The target is molybdopterin-guanine dinucleotide biosynthesis protein B from an Elusimicrobiota bacterium.

Target sequence: MRTARAAAKTPVLSIIGRSGSGKTALLVRLVRRLSRKGWRIGTIKHCRHGFEADRPGKDSFRHFQAGASASMAVSPKMLAVVRRLKCPLSLASVVKEHLPGMDLVLAEGFKRERFPRIEVWRRAVGEAPVTAPGDARLVALVTDRPLPGYRQPQFHPSRVQDIVEFIEEEFL

Starting nanobody (VHH) sequence, numbered sequentially: EVQLVESGGGQVETGGSLRLSCQASGSVSSILANAWFRQRPGKEREFVATIIVSTGATTYGSSVKGRFTISRDNAKSTVYLQMNSLKPEDTAVYYCYALTVYGESWGQGTQVTVSS

Structure prediction before any mutation:
């Protein structure tokens, strides 16, 4: 078989921003709109300080706490997987190995990864955007006030349909 | 995948000009932006110029603004860097860059040497 018949790569777009910028709210709205249009959307969040994916007292949590390298809960309509890692995974490896079959992956965070990003910024946060104007990774801003110095498209956060159309044109 | 191949590097006297080219191949429709970076001796790789594919908008590093021009031939998926008024401090390996929907891609680099 030729490599041209290998699994297709999946577009990845990061949603980033400083604390309180509204990046999670935007990401949720994007997932809702894109999914209603029939796109298969995967998501991933960068949890720098760890997280607990399961609840204490559940059977699968008890399996995992007992030392299982991985545990699963499976139902007719849902699968949850918790896996111990020996080393951190890159965004690329997570998408390839754990989010196959998606039309687009939206990542919350991963500021240091080398993927296209939308930065969400609000005046009330009181700091400059994380991403410099010349950073080629920045494909758009979602802002409540226009930011001078940026050549990228800027959308108001209330204009979710415009942001969806941008994503469809550039990524889908 | 996107592959990038630079050409046009070489040796030039102070005050001279060079034009770098970068040919993209592979999944070229996935490219969102092109850029040039450079690595001067003993320094970290630094931003030189960026062009947004959909709008043609450009951004330049402060040390090259007014002297360098980035451009793109969309039909050929080729990116250029016109370097005028070259100075010895422009001596570096110049790297072509593409941001794609799948992540970034880099060229192998081409040496530019500006003699006194």
């Amino acid at each position: 078989m030729r490599t041209a018949r290998a699994a297709a790569k999946t577009p990845v777009l990061s949603i980033i921003g400083r604390s309180g910028s509204g990046k999670t709210a935007l990401l949720v709205r994007l997932v809702r709109r894109l999914s209603r249009k029939g796109w298969r959307i995967g998501t991933i969040k960068h949890c720098r300080h760890g997280f607990e994916a399961d609840r204490p007292g559940k059977d699968s949590f008890r399996h995992f706490q007992a030392g299982a390298s991985a545990s699963m809960a499976v139902s007719p309509k849902m699968l949850a997987v918790v896996r111990r890692l020996k080393c951190p995974l890159s965004l690329a490896s997570v998408v390839k190995e754990h989010l196959p079959g998606m039309d687009l992956v939206l990542a919350e965070g991963f500021k240091r990864e080398r993927f296209p990003r939308i930065e969400v910024w609000r005046r009330a946060v009181g700091e400059a955007p994380v991403t410099a104007p010349g950073d080629a990774r920045l494909v758009a801003l979602v802002t409540d006030r226009p930011l001078p110095g940026y050549r990228q498209p800027q959308f108001h956060p209330s204009r979710v349909q415009d942001i969806v159309e941008f994503i469809e044109e550039e990524f889908l | 995948e996107v592959q990038l191949v630079e050409s046009g590097g070489g040796q030039v006297e102070t005050g001279g000009s060079l034009r770098l080219s970068c040919q993209a191949s592979g999944s070229v429709s996935s490219i969102l932006a092109n850029a040039w970076f450079r690595q001067r001796p003993g320094k970290e790789r630094e931003f030189v110029a960026t062009i947004i594919v959909s709008t043609g908008a450009t951004t330049y590093g402060s040390s090259v603004k007014g002297r360098f021009t980035i451009s793109r031939d969309n039909a050929k998926s080729t990116v250029y860097l016109q370097m005028n008024s070259l100075k010895p401090e422009d001596t570096a390996v110049y790297y072509c860059y593409a941001l794609t929907v799948y992540g970034e891609s880099w060229g192998q680099g081409t040496q530019v040497t500006v003699s006194s």

All structures and binding effects described here are computed predictions, and none has been measured.

## Mutant G103L

The CDR3 substitution G103L is predicted to be strongly deleterious relative to the starting design, which serves as the reference. Binder Gly103 only grazes target Arg114, Phe115 and Pro116, and leucine retains just a marginal contact with Phe115. Such light contacts hardly explain the effect; the loop may depend on the small size or backbone freedom of glycine.

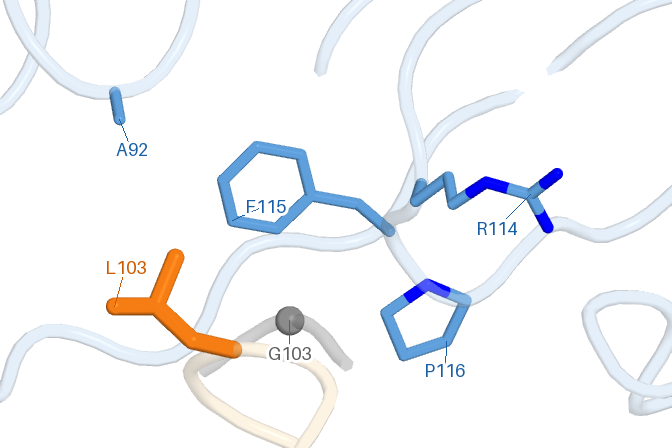
G103L, with the old side chain in gray, the new one in orange and target Ala92, Arg114, Phe115 and Pro116 in blue. Throughout, dashed lines are the polar contacts of just the one model drawn; the description keeps to bonds found in a majority of the models.

## Mutant V101I

V101I, in CDR3, is predicted to be neutral and is not retained. Both side chains rest against target Pro11 and Phe171, and the main-chain hydrogen bond with target Val12 persists. The site appears to accept an extra carbon without benefit, while elsewhere binder Ala57 loses contact with target Arg151.

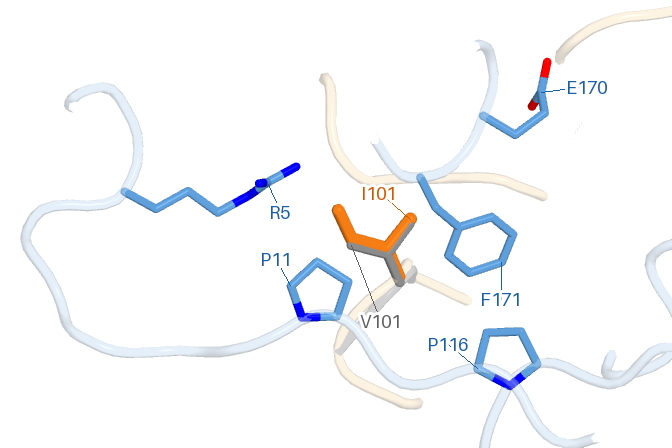
V101I beside target Pro11, Pro116, Glu170 and Phe171.

## Mutant L32W

With L32W in CDR1, predicted affinity decreases sharply. Binder Leu32 lies against target Pro116, Val139, Glu170 and Phe171, a largely nonpolar patch. Tryptophan hydrogen-bonds to the backbone of target Ala136 but gives up the packing with Pro116 and Phe171. The salt bridge from binder Glu1 to target Lys9 also disappears, as do contacts made by binder Thr50 and Ile52, suggesting that the bulky indole displaces the nanobody.

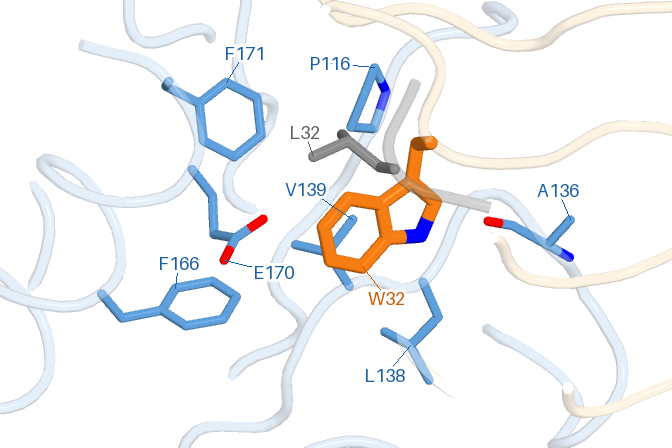
L32W with target Pro116, Ala136, Val139, Glu170 and Phe171.

## Mutant Y97W

The CDR3 mutant Y97W ranks worse than the reference. Either ring contacts target Ala136, but with tryptophan present, binder Thr50 no longer does. The larger ring may crowd this shared site, and new packing of binder Glu1 against target Lys9 and binder Leu99 against target Phe115 does not compensate.

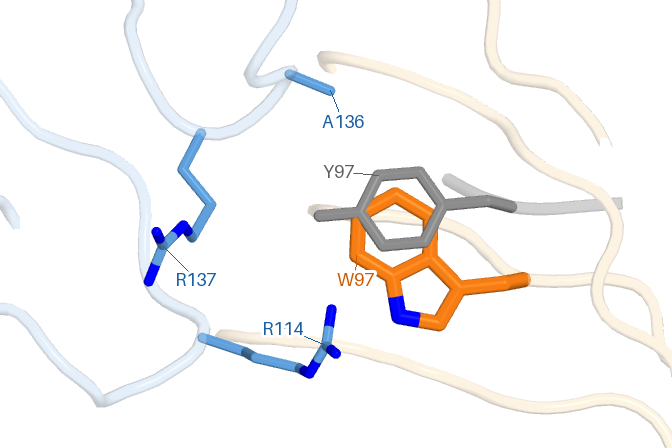
Y97W near target Arg114, Ala136 and Arg137.

## Mutant L99Y

By the model, the CDR3 mutant L99Y is far less likely to bind. Binder Leu99 sits against target Pro116 and Arg137. The mutant cannot be placed reliably on the target, so its contacts are unknown, but a long, rigid phenol may not fit where leucine does.

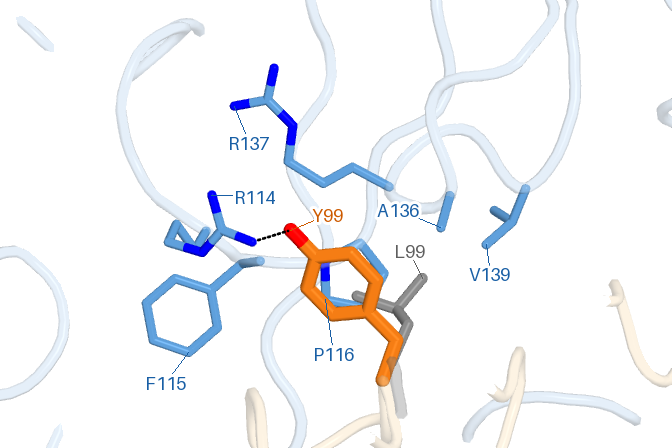
L99Y with target Phe115, Pro116, Ala136 and Arg137.

## Mutant Y97T

The predicted effect of Y97T is negative. Whereas binder Tyr97 reaches target Ala136, threonine makes no consistent contact and is probably too short, although binder Leu99 gains packing against target Phe115. Together with the tryptophan result, this suggests that tyrosine has a suitable size and shape for the site.

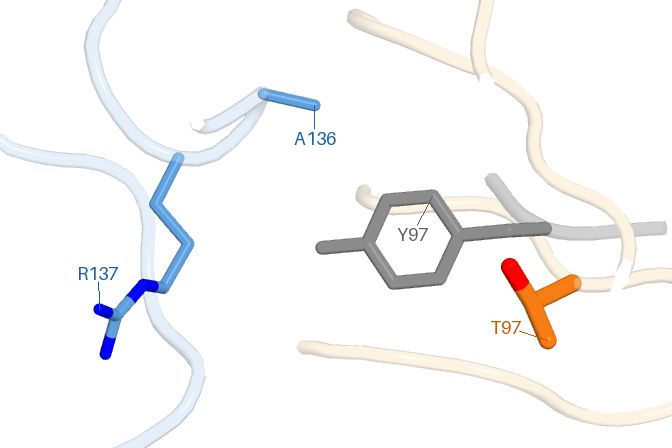
Y97T near target Ala136 and Arg137.

## Mutant T50V

T50V, in CDR2, leaves predicted affinity essentially unchanged, and the reference keeps threonine. Valine replaces the hydroxyl with a methyl group and preserves the contact with target Ala136. In this background, a small branched shape seems sufficient regardless of polarity.

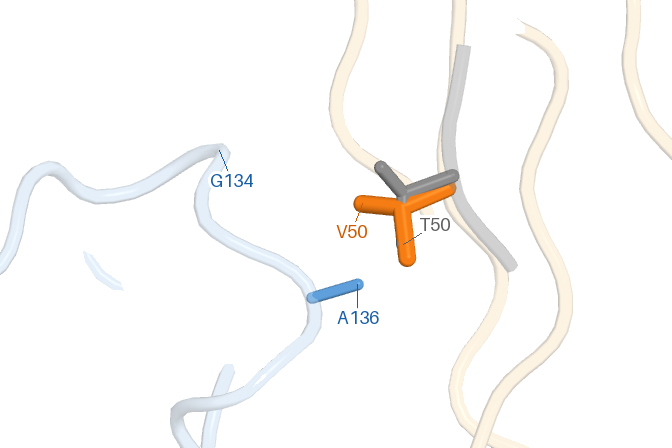
T50V beside target Gly134 and Ala136.

## Mutant A33L

The CDR1 substitution A33L is predicted to be deleterious. Binder Ala33 only brushes target Ala136, whereas leucine packs against it. However, binder Thr50 and Thr59 lose their respective contacts with target Ala136 and Gly134, so the larger side chain may gain its place at the expense of CDR2.

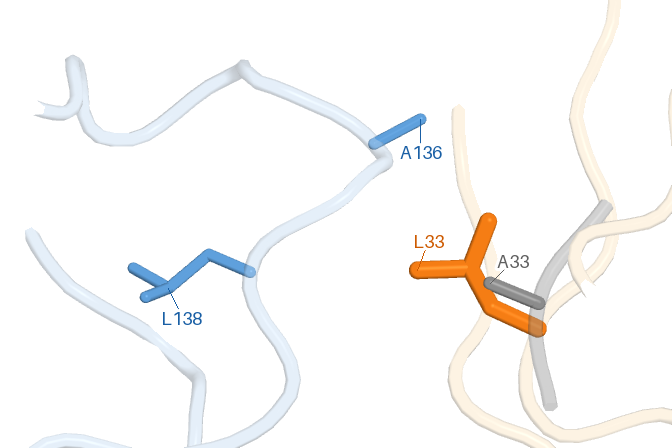
A33L beside target Ala136 and Leu138.

## Mutant T100L

Predicted affinity increases with T100L in CDR3, and this mutant becomes the reference. The contacts do not explain the gain: both side chains merely skim target Pro116, while binder Ala57, Thr59 and Tyr102 lose packing with target Arg151, Gly134 and Thr10, respectively. A nonpolar residue might instead favor a useful conformation of the loop.

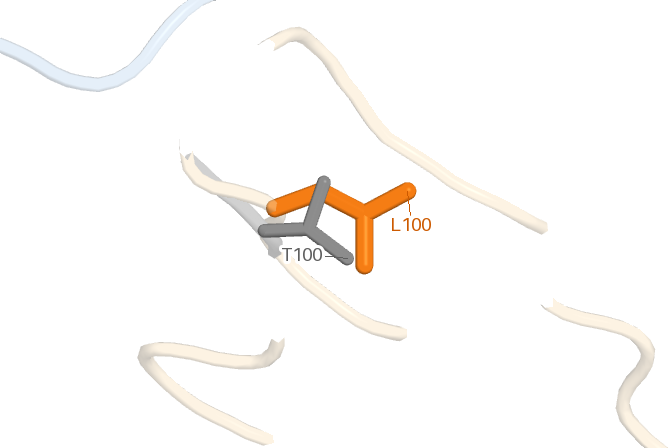
T100L, with no target residue close enough to be drawn.

## Mutant L99I

L99I ranks better than the T100L reference, and both substitutions are carried forward. Isoleucine keeps the contacts of leucine with target Pro116 and Arg137 and adds Phe115 and Ala136. Binder Thr50 also gains a hydrogen bond to the backbone of target Gly134, and binder Thr59 meets target Pro133. Because leucine and isoleucine are isomers, the gain probably reflects shape, with branching nearer the backbone suiting a site that appears too confined for tyrosine.

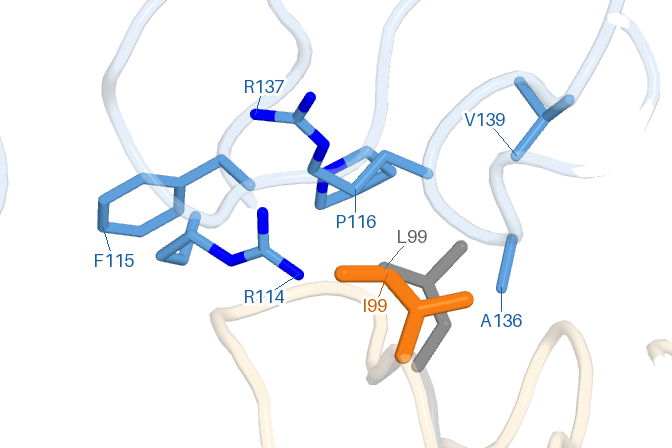
L99I among target Phe115, Pro116, Ala136 and Arg137.

## Mutant V101T

V101T ranks about level with the new reference and is not adopted. Threonine, similar in shape to valine, maintains the packing against target Pro11 and Phe171 and the main-chain hydrogen bond with target Val12. That bond needs no particular side chain, which may explain why both threonine and isoleucine are tolerated.

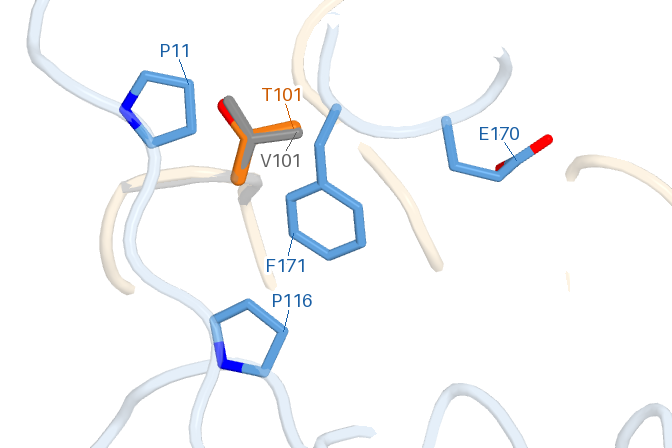
V101T beside target Pro11, Pro116, Glu170 and Phe171.

## Mutant L32F

The predicted effect of L32F is strongly negative. Like leucine, phenylalanine contacts target Pro116, Val139, Glu170 and Phe171, so its immediate partners do not account for the result. Elsewhere, binder Ala33 gains contact with target Ala136, while binder Phe47 and Thr59 separate from target Gly134 and Pro133. As with tryptophan, an aromatic ring may alter how the nanobody sits.

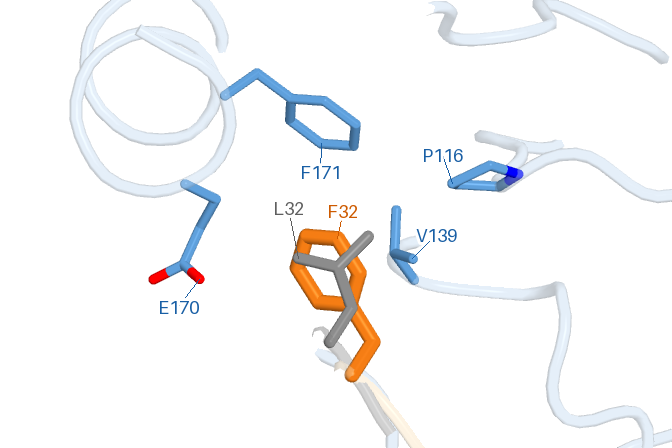
L32F with target Pro116, Val139, Glu170 and Phe171.

## Mutant Y102L

Y102L, in CDR3, ranks far worse than the reference. Binder Tyr102 lies against target Lys9, and an aromatic face generally pairs well with the long, positively charged lysine side chain. Leucine may be unable to replace this interaction, although the mutant's placement is too uncertain to tell.

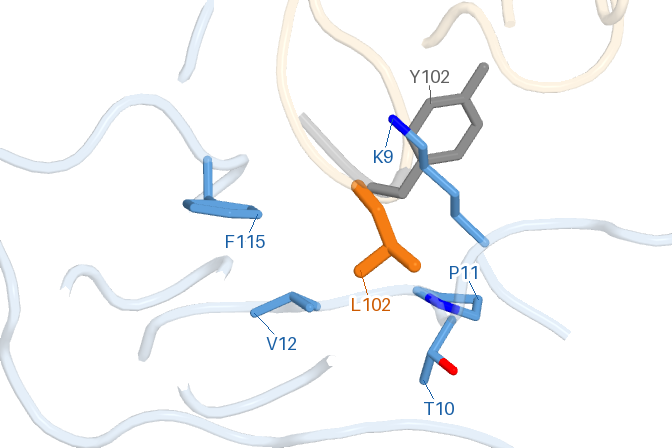
Y102L laid onto the pose of the reference, with target Lys9, Thr10, Pro11, Val12 and Phe115.

## Mutant A33Y

A33Y makes the nanobody much less likely to bind, according to the model. Where alanine scarcely reaches target Ala136, tyrosine contacts target Ala136, Leu138, Val139 and Gln152 and hydrogen-bonds to the backbones of Leu138 and Val139. Yet binder Thr50 loses its hold on target Gly134 and Ala136, and binder Thr59 leaves target Pro133. As with leucine, bulk here appears to dislodge CDR2, outweighing the new local contacts.

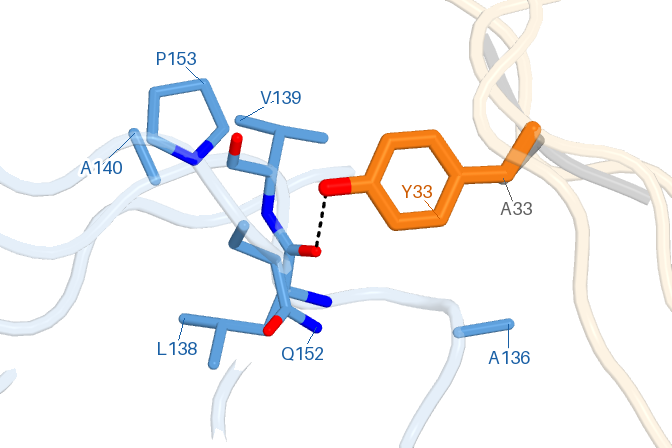
A33Y with target Ala136, Leu138, Val139 and Gln152.

## Mutant L100V

L100V is predicted to be neutral, so leucine stays. Both residues make only glancing contact with target Pro116. Since valine resembles the original threonine in shape yet performs like leucine, nonpolar character may matter more than size here.

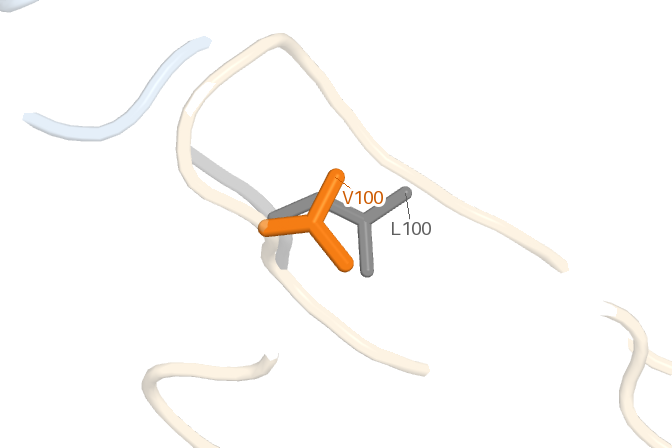
L100V, with no target residue near enough to be shown.

## Mutant Y97W in the L99I/T100L background

Predicted affinity decreases when Y97W is introduced into the current reference. Here binder Tyr97 both contacts target Ala136 and hydrogen-bonds to target Arg114. Tryptophan packs against target Ala136 and Arg137 but loses that bond, plausibly because it lacks the hydroxyl. The hydrogen bond from binder Thr50 to target Gly134 is also lost, along with the packing of binder Thr59 and Ile99 against target Pro133 and Ala136, again suggesting crowding.

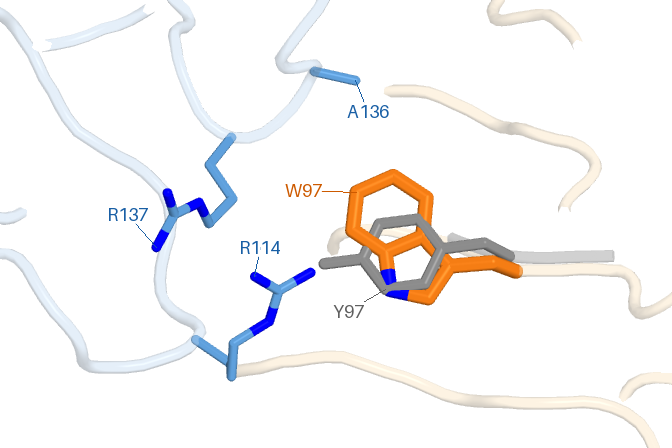
Y97W in the L99I/T100L background, near target Arg114, Ala136 and Arg137.

## Final design and interface preferences

The best design overall carries L99I and T100L and is predicted to be more likely to bind than the starting nanobody, with a confidently modelled interface.

Final sequence: EVQLVESGGGQVETGGSLRLSCQASGSVSSILANAWFRQRPGKEREFVATIIVSTGATTYGSSVKGRFTISRDNAKSTVYLQMNSLKPEDTAVYYCYAILVYGESWGQGTQVTVSS

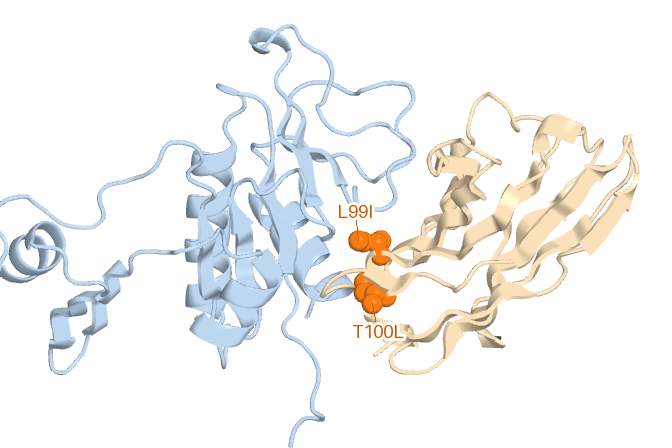
The final complex, with the target in pale blue, the binder in pale orange and the side chains introduced by L99I and T100L as orange spheres.

The predictions favor an interface built around aliphatic binder residues: Leu32 against target Pro116, Val139, Glu170 and Phe171, and Ile99 against target Phe115, Pro116, Ala136 and Arg137. Binder position 101, whose backbone pairs with target Val12, accepts valine, isoleucine or threonine. Position 100 does well with leucine or valine despite little target contact.

Around this core, the model prefers tyrosine at binder positions 97 and 102, facing target Arg114 and Lys9, which also form salt bridges with binder Glu104 and Glu1, respectively. Small CDR2 residues, Thr50 and Thr59, cover target Pro133, Gly134 and Ala136. Valine is tolerated at position 50 in the starting background but is untested in the final one.

The predictions disfavor aromatic residues at binder positions 32 and 99, enlargement of Ala33 or Gly103, and the tested replacements of Tyr97 and Tyr102. Added bulk ranks poorly when it disturbs neighboring contacts, even if the new side chain touches more of the target.